# Mutational notes on a minibinder against a HicB family protein

The surface covered by the binder was a patch on a bacterial HicB family protein, built from a helix and the strands and loops beside it. HicB proteins are best known as antitoxins that neutralise HicA toxins. The binder was a 74-residue helical minibinder.

Target sequence: MDRLEHKGYFGSIEYSKADKCLFGKVLGMTKDCITYEGKTVDELEKDFIAGIESYLEGCKELGIIPRKSYNGVLNIRIPSDIHSKIAVIADGSGMSINAFIREAIERRLELAY

Starting binder sequence: SLKESYEYISEQARNLLYSMPDSMTPLQIRRILKEAVEELAKRQPNSEFLLKIARSIVDNVLSEVLYEKEKARQ

In silico complex, binder last:
């Protein structure tokens, strides 16, 4: 799926029939919000970049660390037997369950690309 | 201070948002808030900086109100 991307932020591309324009918002942000709009693709891209730059400048001046798209924290639910297997294997290897899962995800991403 | 001006503008934008008719589209609301925030920013100390981040102020106010409405439904 095509997404806008700038400085590690990802944004949606949406159409408003009522306002006859393109619009969107930066994905994966929970507390902060960055939105943009444009009548053309070029205008939309410019506005997307401008929104991120405005957000970053605001954070800088207010002494706030900018939040990222997708902050790297997620909750998963897995079958109880898989949870047990991971716990045993991770403990036997001297690693945390979190480290085990992170490594598995990283390997899977390598296969997808 | 800059922080005081930022919070003042945010509060005025929040009040304006709550007064808007339910018939307005989200984009129409955003555009009206942006104009109001820009006019307020022009009258503050550090107006140049506040104008640069006016869109961020609007986006945060809109997000905050939507979050409050979602929380109230839970």

Two sides of the patch mattered to the starting design. On the strand and loop side, the binder's Leu27 lay against the target's Asp19 and Phe23, Arg31 formed salt bridges with the target's Asp19 and Glu37, and Asp59 hydrogen-bonded to the target's Thr35. On the helix side, the binder's Arg55 paired with the target's Asp47, while Phe49 and Tyr6 covered the target's Glu57, Glu61 and Leu62. The patch was thus largely acidic, with a few greasy spots.

Structures and binding effects alike were computed, by scoring the interfaces of predicted models; nothing was measured. Each round applied its mutations to the current lead, the best design so far.

## 1. Round 1: Tyr6 and Ser63

Relative to the current lead, here the starting design, tryptophan in place of Tyr6 with phenylalanine in place of Ser63 was predicted to bind better. Both were carried forward. Trp6, in the first helix, still covered the target's Leu62. In the third helix, Ser63 had met only the target's Cys33, whereas Phe63 also reached the target's Lys31. The binder's Leu2 and Ile53 gained contacts with the target's Glu61 and Glu57. The larger aromatic surfaces probably helped, but the two mutations were not separated.

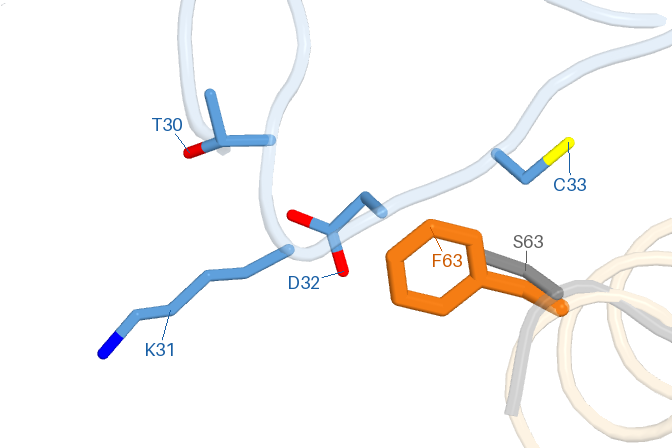
Close-up of phenylalanine in place of Ser63, with the old side chain in gray, the new one in orange and the target's Thr30, Lys31, Asp32 and Cys33 in blue. Dashes in these pictures mark polar contacts in a single prediction; the text follows the consensus of the predictions, so the two can differ.

## 2. Round 2: Thr25 and Arg55

For isoleucine in place of Thr25 and tyrosine in place of Arg55, predicted affinity went down, and by a wide margin. The lead was unchanged. Thr25, in a loop, had hydrogen-bonded to the target's Asp19. Arg55, in the third helix, had formed a salt bridge with the target's Asp47, hydrogen-bonded to the backbone of the target's Thr35 and Asp47, and lain against its Ala50, Gly51 and Ser54. The variant gave no reliable interface to inspect. A likely factor was charge, since tyrosine cannot replace arginine's salt bridge.

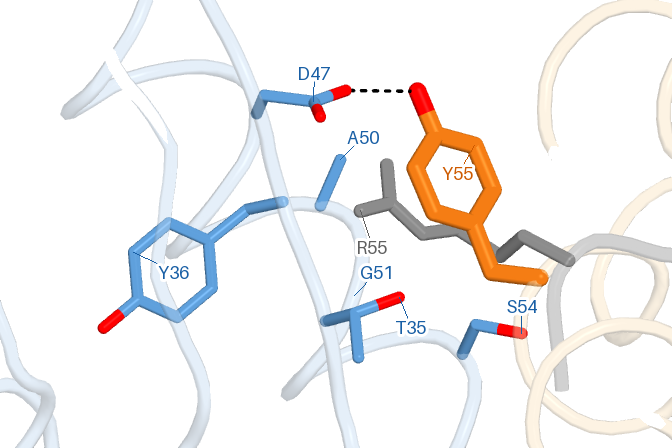
Close-up of tyrosine in place of Arg55, near the target's Thr35, Tyr36, Asp47, Ala50, Gly51 and Ser54.

## 3. Round 3: Thr25 and Leu27

The variant of the binder with serine in place of Thr25 and valine in place of Leu27 lost predicted affinity, so neither mutation was kept. Ser25 held the hydrogen bond to the target's Asp19 but no longer lay snugly against it. At the start of the second helix, Val27 touched the target's Asp19, Cys21 and Phe23, gaining Cys21 but giving up Glu37. Phe63 also reached the target's Thr30. Both new side chains were smaller, which may have left less surface buried.

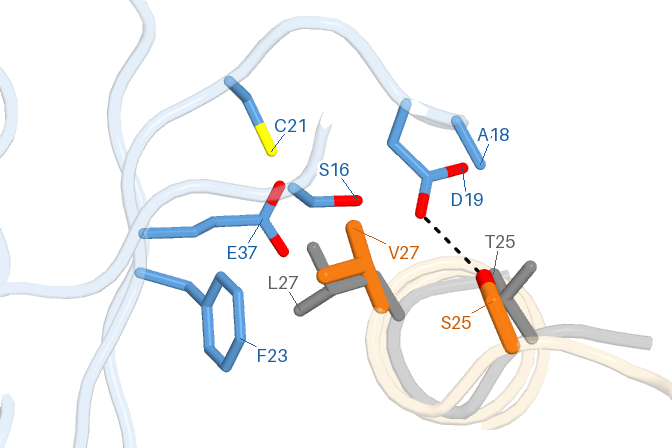
Close-up of valine in place of Leu27 and serine in place of Thr25, near the target's Ser16, Ala18, Asp19, Cys21, Phe23 and Glu37.

## 4. Round 4: Leu27 and Arg31

With alanine in place of Leu27 and histidine in place of Arg31, the complex with the target was predicted to be far less stable. The lead stayed as it was. Leu27 had covered the target's Asp19, Phe23 and Glu37, and Arg31, also in the second helix, had bridged the target's Asp19 and Glu37. No trustworthy arrangement emerged for the variant, so its contacts could not be compared. Alanine offers little greasy surface and histidine a weaker positive charge; either loss, or both, could have been responsible.

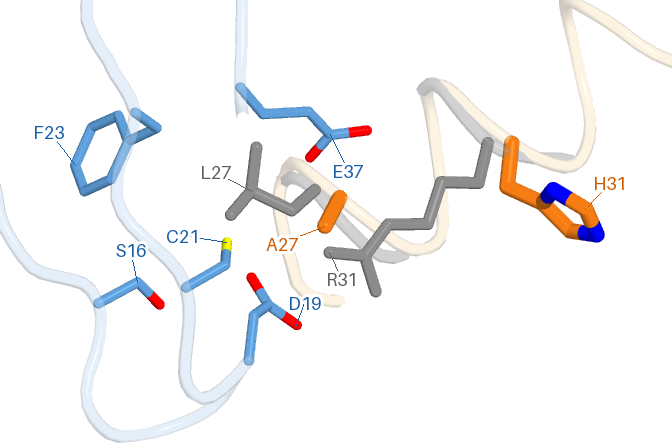
Close-up of alanine in place of Leu27 and histidine in place of Arg31, near the target's Ser16, Asp19, Cys21, Phe23 and Glu37.

## 5. Round 5: Trp6 and Phe63

With tyrosine in place of Trp6 and histidine in place of Phe63, the binder was predicted to hold the target about as tightly as the current lead, which was retained. Tyr6, the original residue, covered the target's Leu62 just as Trp6 had. His63 kept its contact with the target's Cys33 and lost the one with Lys31, but its side chain hydrogen-bonded to the backbone of the target's Thr30. The binder's Asp59 drew away from Cys33. The new hydrogen bond may have offset the lost aromatic contact.

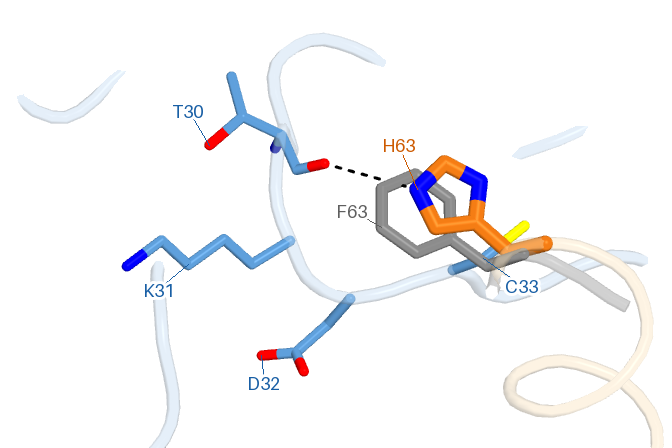
Close-up of histidine in place of Phe63, near the target's Thr30, Lys31, Asp32 and Cys33.

## 6. Round 6: Leu27 and Ile53

Relative to the current lead, isoleucine in place of Leu27 together with threonine in place of Ile53 was predicted to bind better, and both were carried forward. Ile27 lay against the target's Asp19, Cys21 and Phe23, exchanging Glu37 for Cys21. Thr53, in the third helix, stayed against the target's Glu57, where its polarity may have suited the acidic neighbour better. Around them, Arg31 settled against the target's Glu37, and Phe49 moved from Glu57 towards Gly58 and Leu62. The gain belonged to the pair.

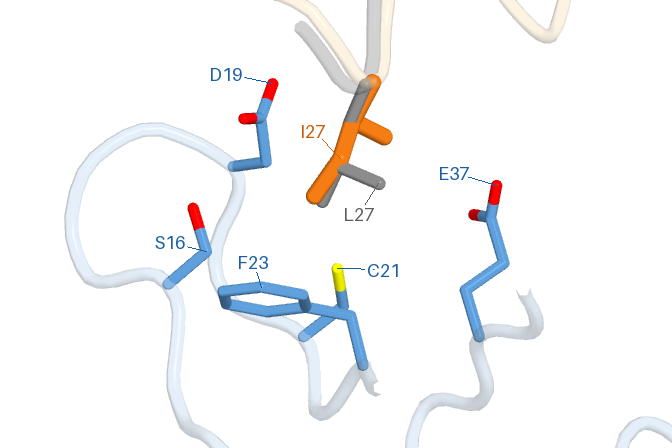
Close-up of isoleucine in place of Leu27, near the target's Ser16, Asp19, Cys21, Phe23 and Glu37.

## 7. Round 7: Lys34 and Arg55

For leucine in place of Lys34 and lysine in place of Arg55, predicted affinity went up, and both mutations joined the lead. Position 34, in the second helix, had no lasting contact with the target before or after. Lys55 kept the salt bridge to the target's Asp47 and the contact with Ala50, but lost arginine's other contacts. Elsewhere, Ile27 regained the target's Glu37, Arg30 exchanged its salt bridge with Glu37 for contact with Tyr36, and the backbone of Thr53 hydrogen-bonded to the target's Ser54. Retained positive charge fits the tolerance of lysine, but the contacts do not explain the improvement.

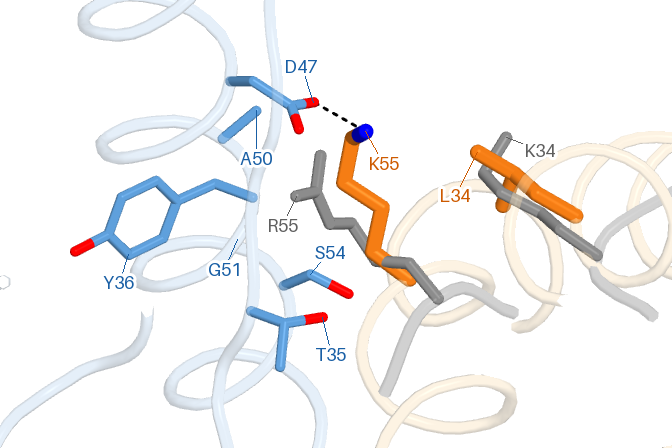
Close-up of lysine in place of Arg55 and leucine in place of Lys34, near the target's Thr35, Tyr36, Asp47, Ala50, Gly51 and Ser54.

## 8. Round 8: Leu2 and Lys3

The variant of the binder with lysine in place of Leu2 and arginine in place of Lys3 roughly kept its predicted affinity, and the lead did not change. Near the start of the first helix, Leu2 had rested on the target's Glu61; Lys2 formed a salt bridge with it instead. Lys3 had only grazed the target's Leu62, while the side chain of Arg3 hydrogen-bonded to that residue's backbone. The new polar contacts apparently brought no net gain, perhaps because charged side chains must give up water to make them.

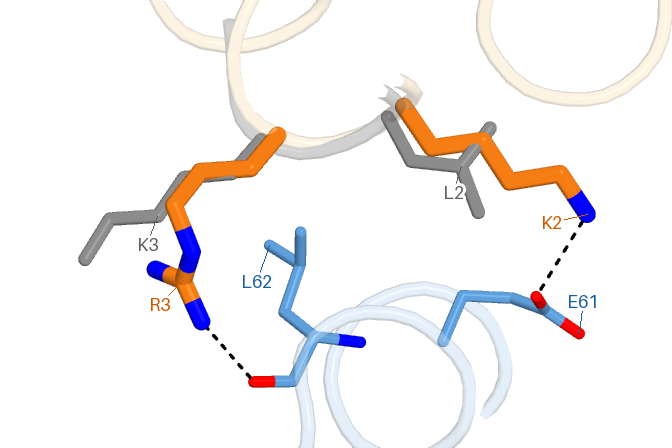
Close-up of lysine in place of Leu2 and arginine in place of Lys3, near the target's Glu61 and Leu62.

## 9. Round 9: Ala54 and Asp59

With leucine in place of Ala54 and asparagine in place of Asp59, the complex with the target was predicted to be far less stable, and the lead stood. Both positions are in the third helix. The binder's Ala54 had just brushed the target's Ser54. Asp59 had touched the target's Cys33, Ile34 and Thr35, and its side chain had hydrogen-bonded to both the side chain and the backbone of Thr35. The variant's interface could not be placed with confidence. Leucine's added bulk or asparagine's missing charge might be to blame.

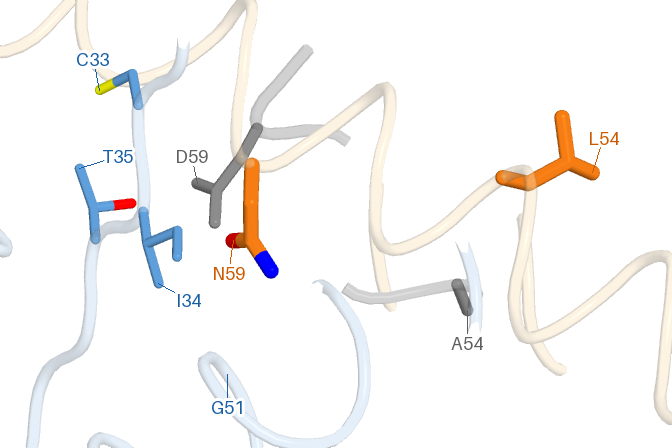
Close-up of asparagine in place of Asp59 and leucine in place of Ala54, near the target's Cys33, Ile34, Thr35 and Gly51.

## 10. Round 10: Leu2 and Gln28

With lysine in place of Leu2 and arginine in place of Gln28, the binder was predicted to bind the target much like the current lead, which was kept. Lys2 both lay against the target's Glu61 and formed a salt bridge with it, and neighbouring Lys3 settled on the target's Leu62. In the second helix, Arg28 grazed the target's Asp19 no more closely than Gln28 had. Opposite charge alone evidently did not produce a firm contact there.

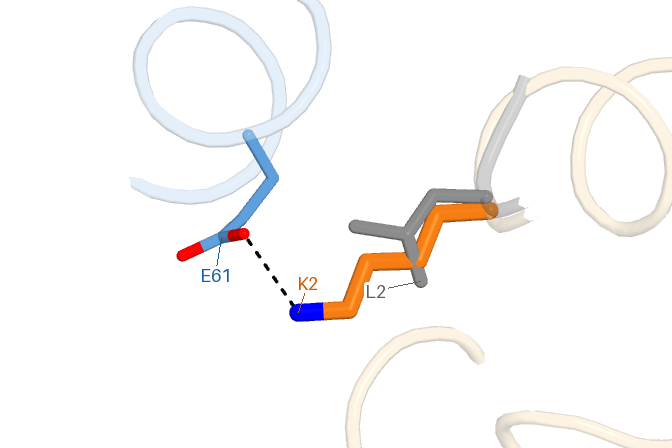
Close-up of lysine in place of Leu2, near the target's Glu61.

## 11. Round 11: Ile27 and Arg30

Relative to the current lead, phenylalanine in place of Ile27 together with leucine in place of Arg30 was predicted to bind far worse. Neither was retained. Ile27 had covered the target's Asp19, Cys21, Phe23 and Glu37. Arg30, one helical turn along, had hydrogen-bonded to the target's Thr35 through both its side chain and its backbone, touched Tyr36 and formed a salt bridge with Asp47. The model settled on no dependable interface for the variant. Leucine can make neither the salt bridge nor the hydrogen bonds, a probable part of the loss.

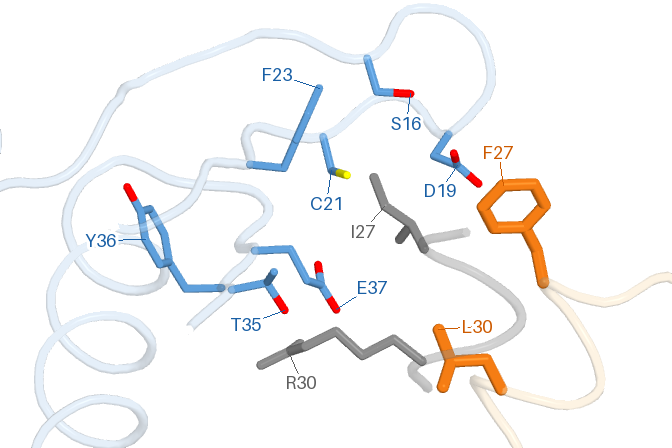
Close-up of phenylalanine in place of Ile27 and leucine in place of Arg30, laid onto the earlier design's pose, near the target's Ser16, Asp19, Cys21, Phe23, Thr35, Tyr36 and Glu37.

## 12. Round 12: Phe49 and Asp59

For tyrosine in place of Phe49 and alanine in place of Asp59, predicted affinity went down sharply, and the lead was unchanged. Tyr49, in the third helix, hydrogen-bonded to the target's Glu57 and Glu61 but left Leu62. Ala59 lost the side-chain hydrogen bonds to the target's Thr35, keeping contact with Ile34 and a backbone-to-backbone hydrogen bond with Cys33. Arg30 regained a salt bridge with the target's Glu37, yet this did not rescue the variant. Alanine's lack of a polar side chain probably contributed, though Tyr49 was changed alongside it.

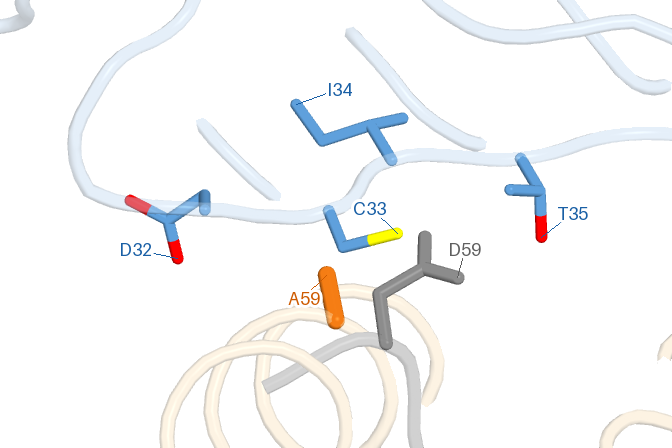
Close-up of alanine in place of Asp59, near the target's Asp32, Cys33, Ile34 and Thr35.

## 13. Round 13: Asp22 and Gln28

The variant of the binder with glutamate in place of Asp22 and arginine in place of Gln28 kept about the same predicted affinity, and the lead remained. Position 22, in a loop, had no lasting contact with the target in either form, and the mutation preserved its negative charge. Arg28 again only skimmed the target's Asp19. With so little changed at the interface, a neutral result was unsurprising.

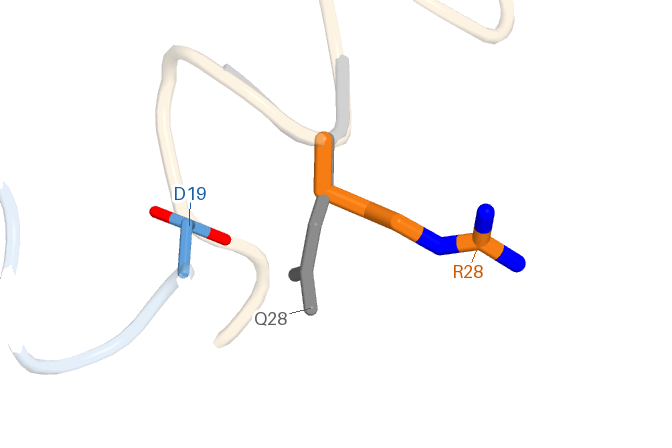
Close-up of arginine in place of Gln28, near the target's Asp19.

## 14. Round 14: Leu2 and Tyr18

With lysine in place of Leu2 and arginine in place of Tyr18, the complex with the target was predicted to be about as stable as before, and the lead was not replaced. Lys2 exchanged leucine's contact with the target's Glu61 for a salt bridge, and Lys3 again settled on the target's Leu62. Position 18, late in the first helix, met no target residue steadily in either form. At position 2, charge attraction seemed to substitute for greasy contact without surpassing it.

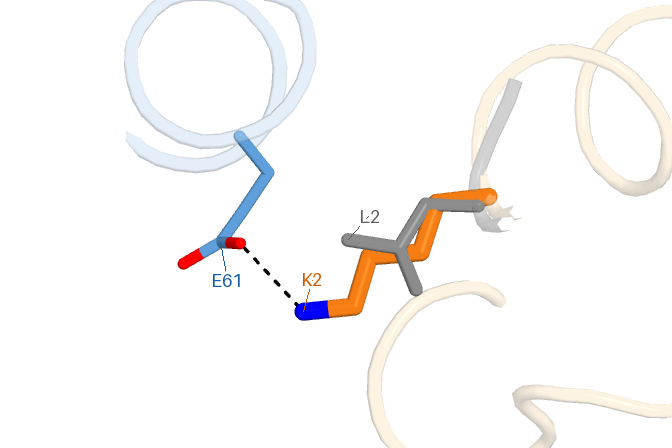
Close-up of lysine in place of Leu2, near the target's Glu61.

## 15. Round 15: Tyr8 and Tyr18

With phenylalanine in place of Tyr8 and arginine in place of Tyr18, the binder was predicted to bind the target about as well as the current lead, which stayed in place. Both residues belong to the first helix, and neither touched the target steadily before or after. Removing a hydroxyl at one site and adding a charge at the other therefore left the interface essentially alone.

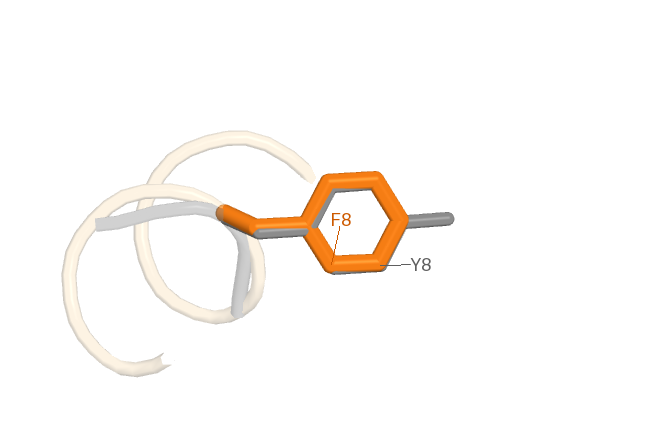
Close-up of phenylalanine in place of Tyr8, with no target residue close enough to be drawn.

## 16. Round 16: Ile27 and Lys52

Relative to the current lead, phenylalanine in place of Ile27 together with methionine in place of Lys52 was predicted to bind far worse, and both were dropped. Phe27 still met the target's Asp19, Cys21 and Glu37 but lost Phe23. Met52, in the third helix, kept both the backbone hydrogen bond to the target's Ser54 and the contact with Glu57. Phe49 shifted from the target's Leu62 to Glu57. Phenylalanine may be too large for the place isoleucine filled, although methionine also removed a positive charge beside Glu57.

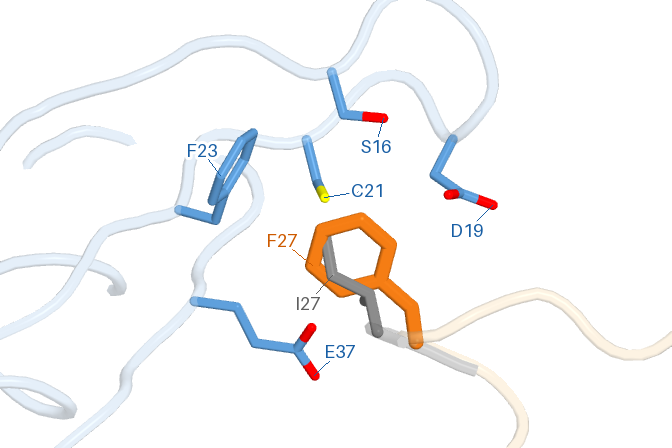
Close-up of phenylalanine in place of Ile27, near the target's Ser16, Asp19, Cys21, Phe23 and Glu37.

## 17. Round 17: Leu2 and Asp59

For phenylalanine in place of Leu2 and methionine in place of Asp59, predicted affinity went down, and the lead held. Phe2 widened its contact from the target's Glu61 to Leu62 as well. Met59 still lay against the target's Cys33, Ile34 and Thr35, but both hydrogen bonds to Thr35 were gone. Ile27 also lost the target's Glu37, and Phe49 lost Leu62. Methionine's inability to replace aspartate's hydrogen bonds is a plausible reason.

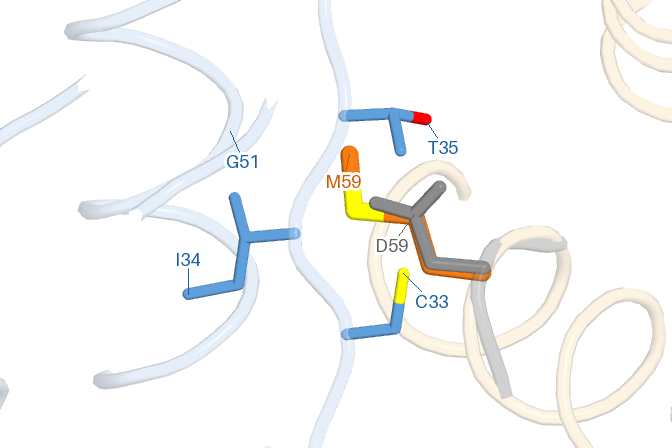
Close-up of methionine in place of Asp59, near the target's Cys33, Ile34, Thr35 and Gly51.

## 18. Round 18: Arg30 and Phe49

The variant of the binder with alanine in place of Arg30 and valine in place of Phe49 lost predicted affinity, and neither mutation was adopted. Ala30 had no lasting contact with the target, so the hydrogen bonds to Thr35 and the salt bridge to Asp47 disappeared. Val49 kept the target's Glu61 but not Leu62. Lys55 partly filled in, its side chain hydrogen-bonding to the backbone of the target's Thr35. The lost charge and the smaller greasy surface may both have counted.

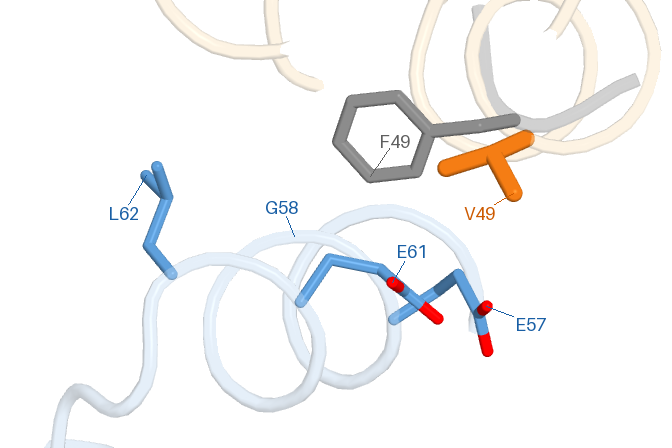
Close-up of valine in place of Phe49, near the target's Glu57, Gly58, Glu61 and Leu62.

## 19. Round 19: Lys3 and Ile27

With isoleucine in place of Lys3 and histidine in place of Ile27, the complex with the target was predicted to be far less stable, and the lead was kept. Ile3 grazed the target's Leu62 as lightly as Lys3 had. His27 gained a hydrogen bond to the target's Glu37 but lost contact with Phe23. Arg31 gave up its salt bridge with Glu37, which Arg30 took over, and Phe63 left the target's Lys31. Polar histidine was probably a poorer match for the greasy part of this site.

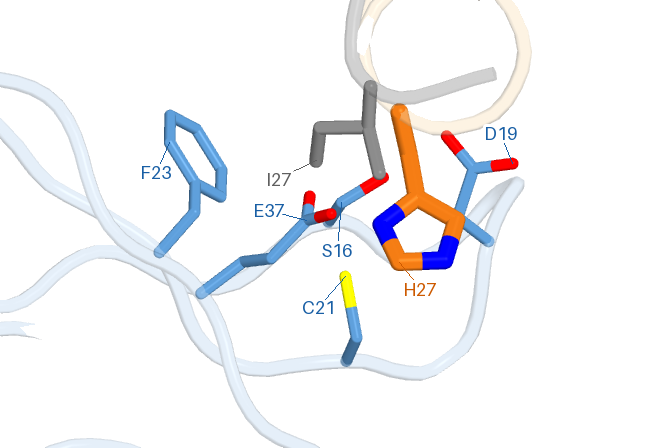
Close-up of histidine in place of Ile27, near the target's Ser16, Asp19, Cys21, Phe23 and Glu37.

## The best design

The overall best was the lead established in round 7, predicted to bind far better than the starting design. It carried Trp6, Ile27, Leu34, Thr53, Lys55 and Phe63.

Best binder sequence: SLKESWEYISEQARNLLYSMPDSMTPIQIRRILLEAVEELAKRQPNSEFLLKTAKSIVDNVLFEVLYEKEKARQ

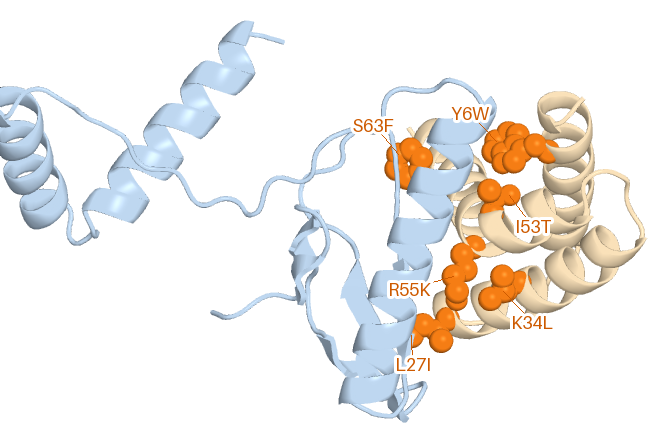
The whole final complex, with the target in pale blue, the binder in pale orange and the side chains that differ from the start as orange spheres.

## What this target wants from a binder

The predictions favor a medium-sized, branched greasy side chain at position 27, facing the target's Asp19, Cys21, Phe23 and Glu37. Isoleucine was in the best design; valine, alanine, phenylalanine and histidine all appeared in losing rounds, each with a partner mutation. At position 49, phenylalanine is favored over tyrosine or valine, with the same caveat.

The acidic patch calls for positive charge. Arginine is the safer choice at positions 30 and 31, and position 55 should carry lysine or arginine to pair with the target's Asp47. Position 59 is the exception: aspartate is favored for its hydrogen bonds to the target's Thr35, and asparagine, alanine and methionine all coincided with losses. Threonine at position 25 also looks worth keeping, since even serine, which held its hydrogen bond, came in a losing round.

Other sites are more forgiving. Tyrosine or tryptophan can cover the target's Leu62 from position 6, phenylalanine or histidine can serve at position 63, and leucine or lysine at position 2. Changes at positions 8, 18, 22 and 28 made little predicted difference. The predictions advise against removing charge or hydrogen bonding at positions 30, 55 and 59, and against a bulky ring at position 27. Because mutations were tested in pairs, these remain leanings rather than isolated effects.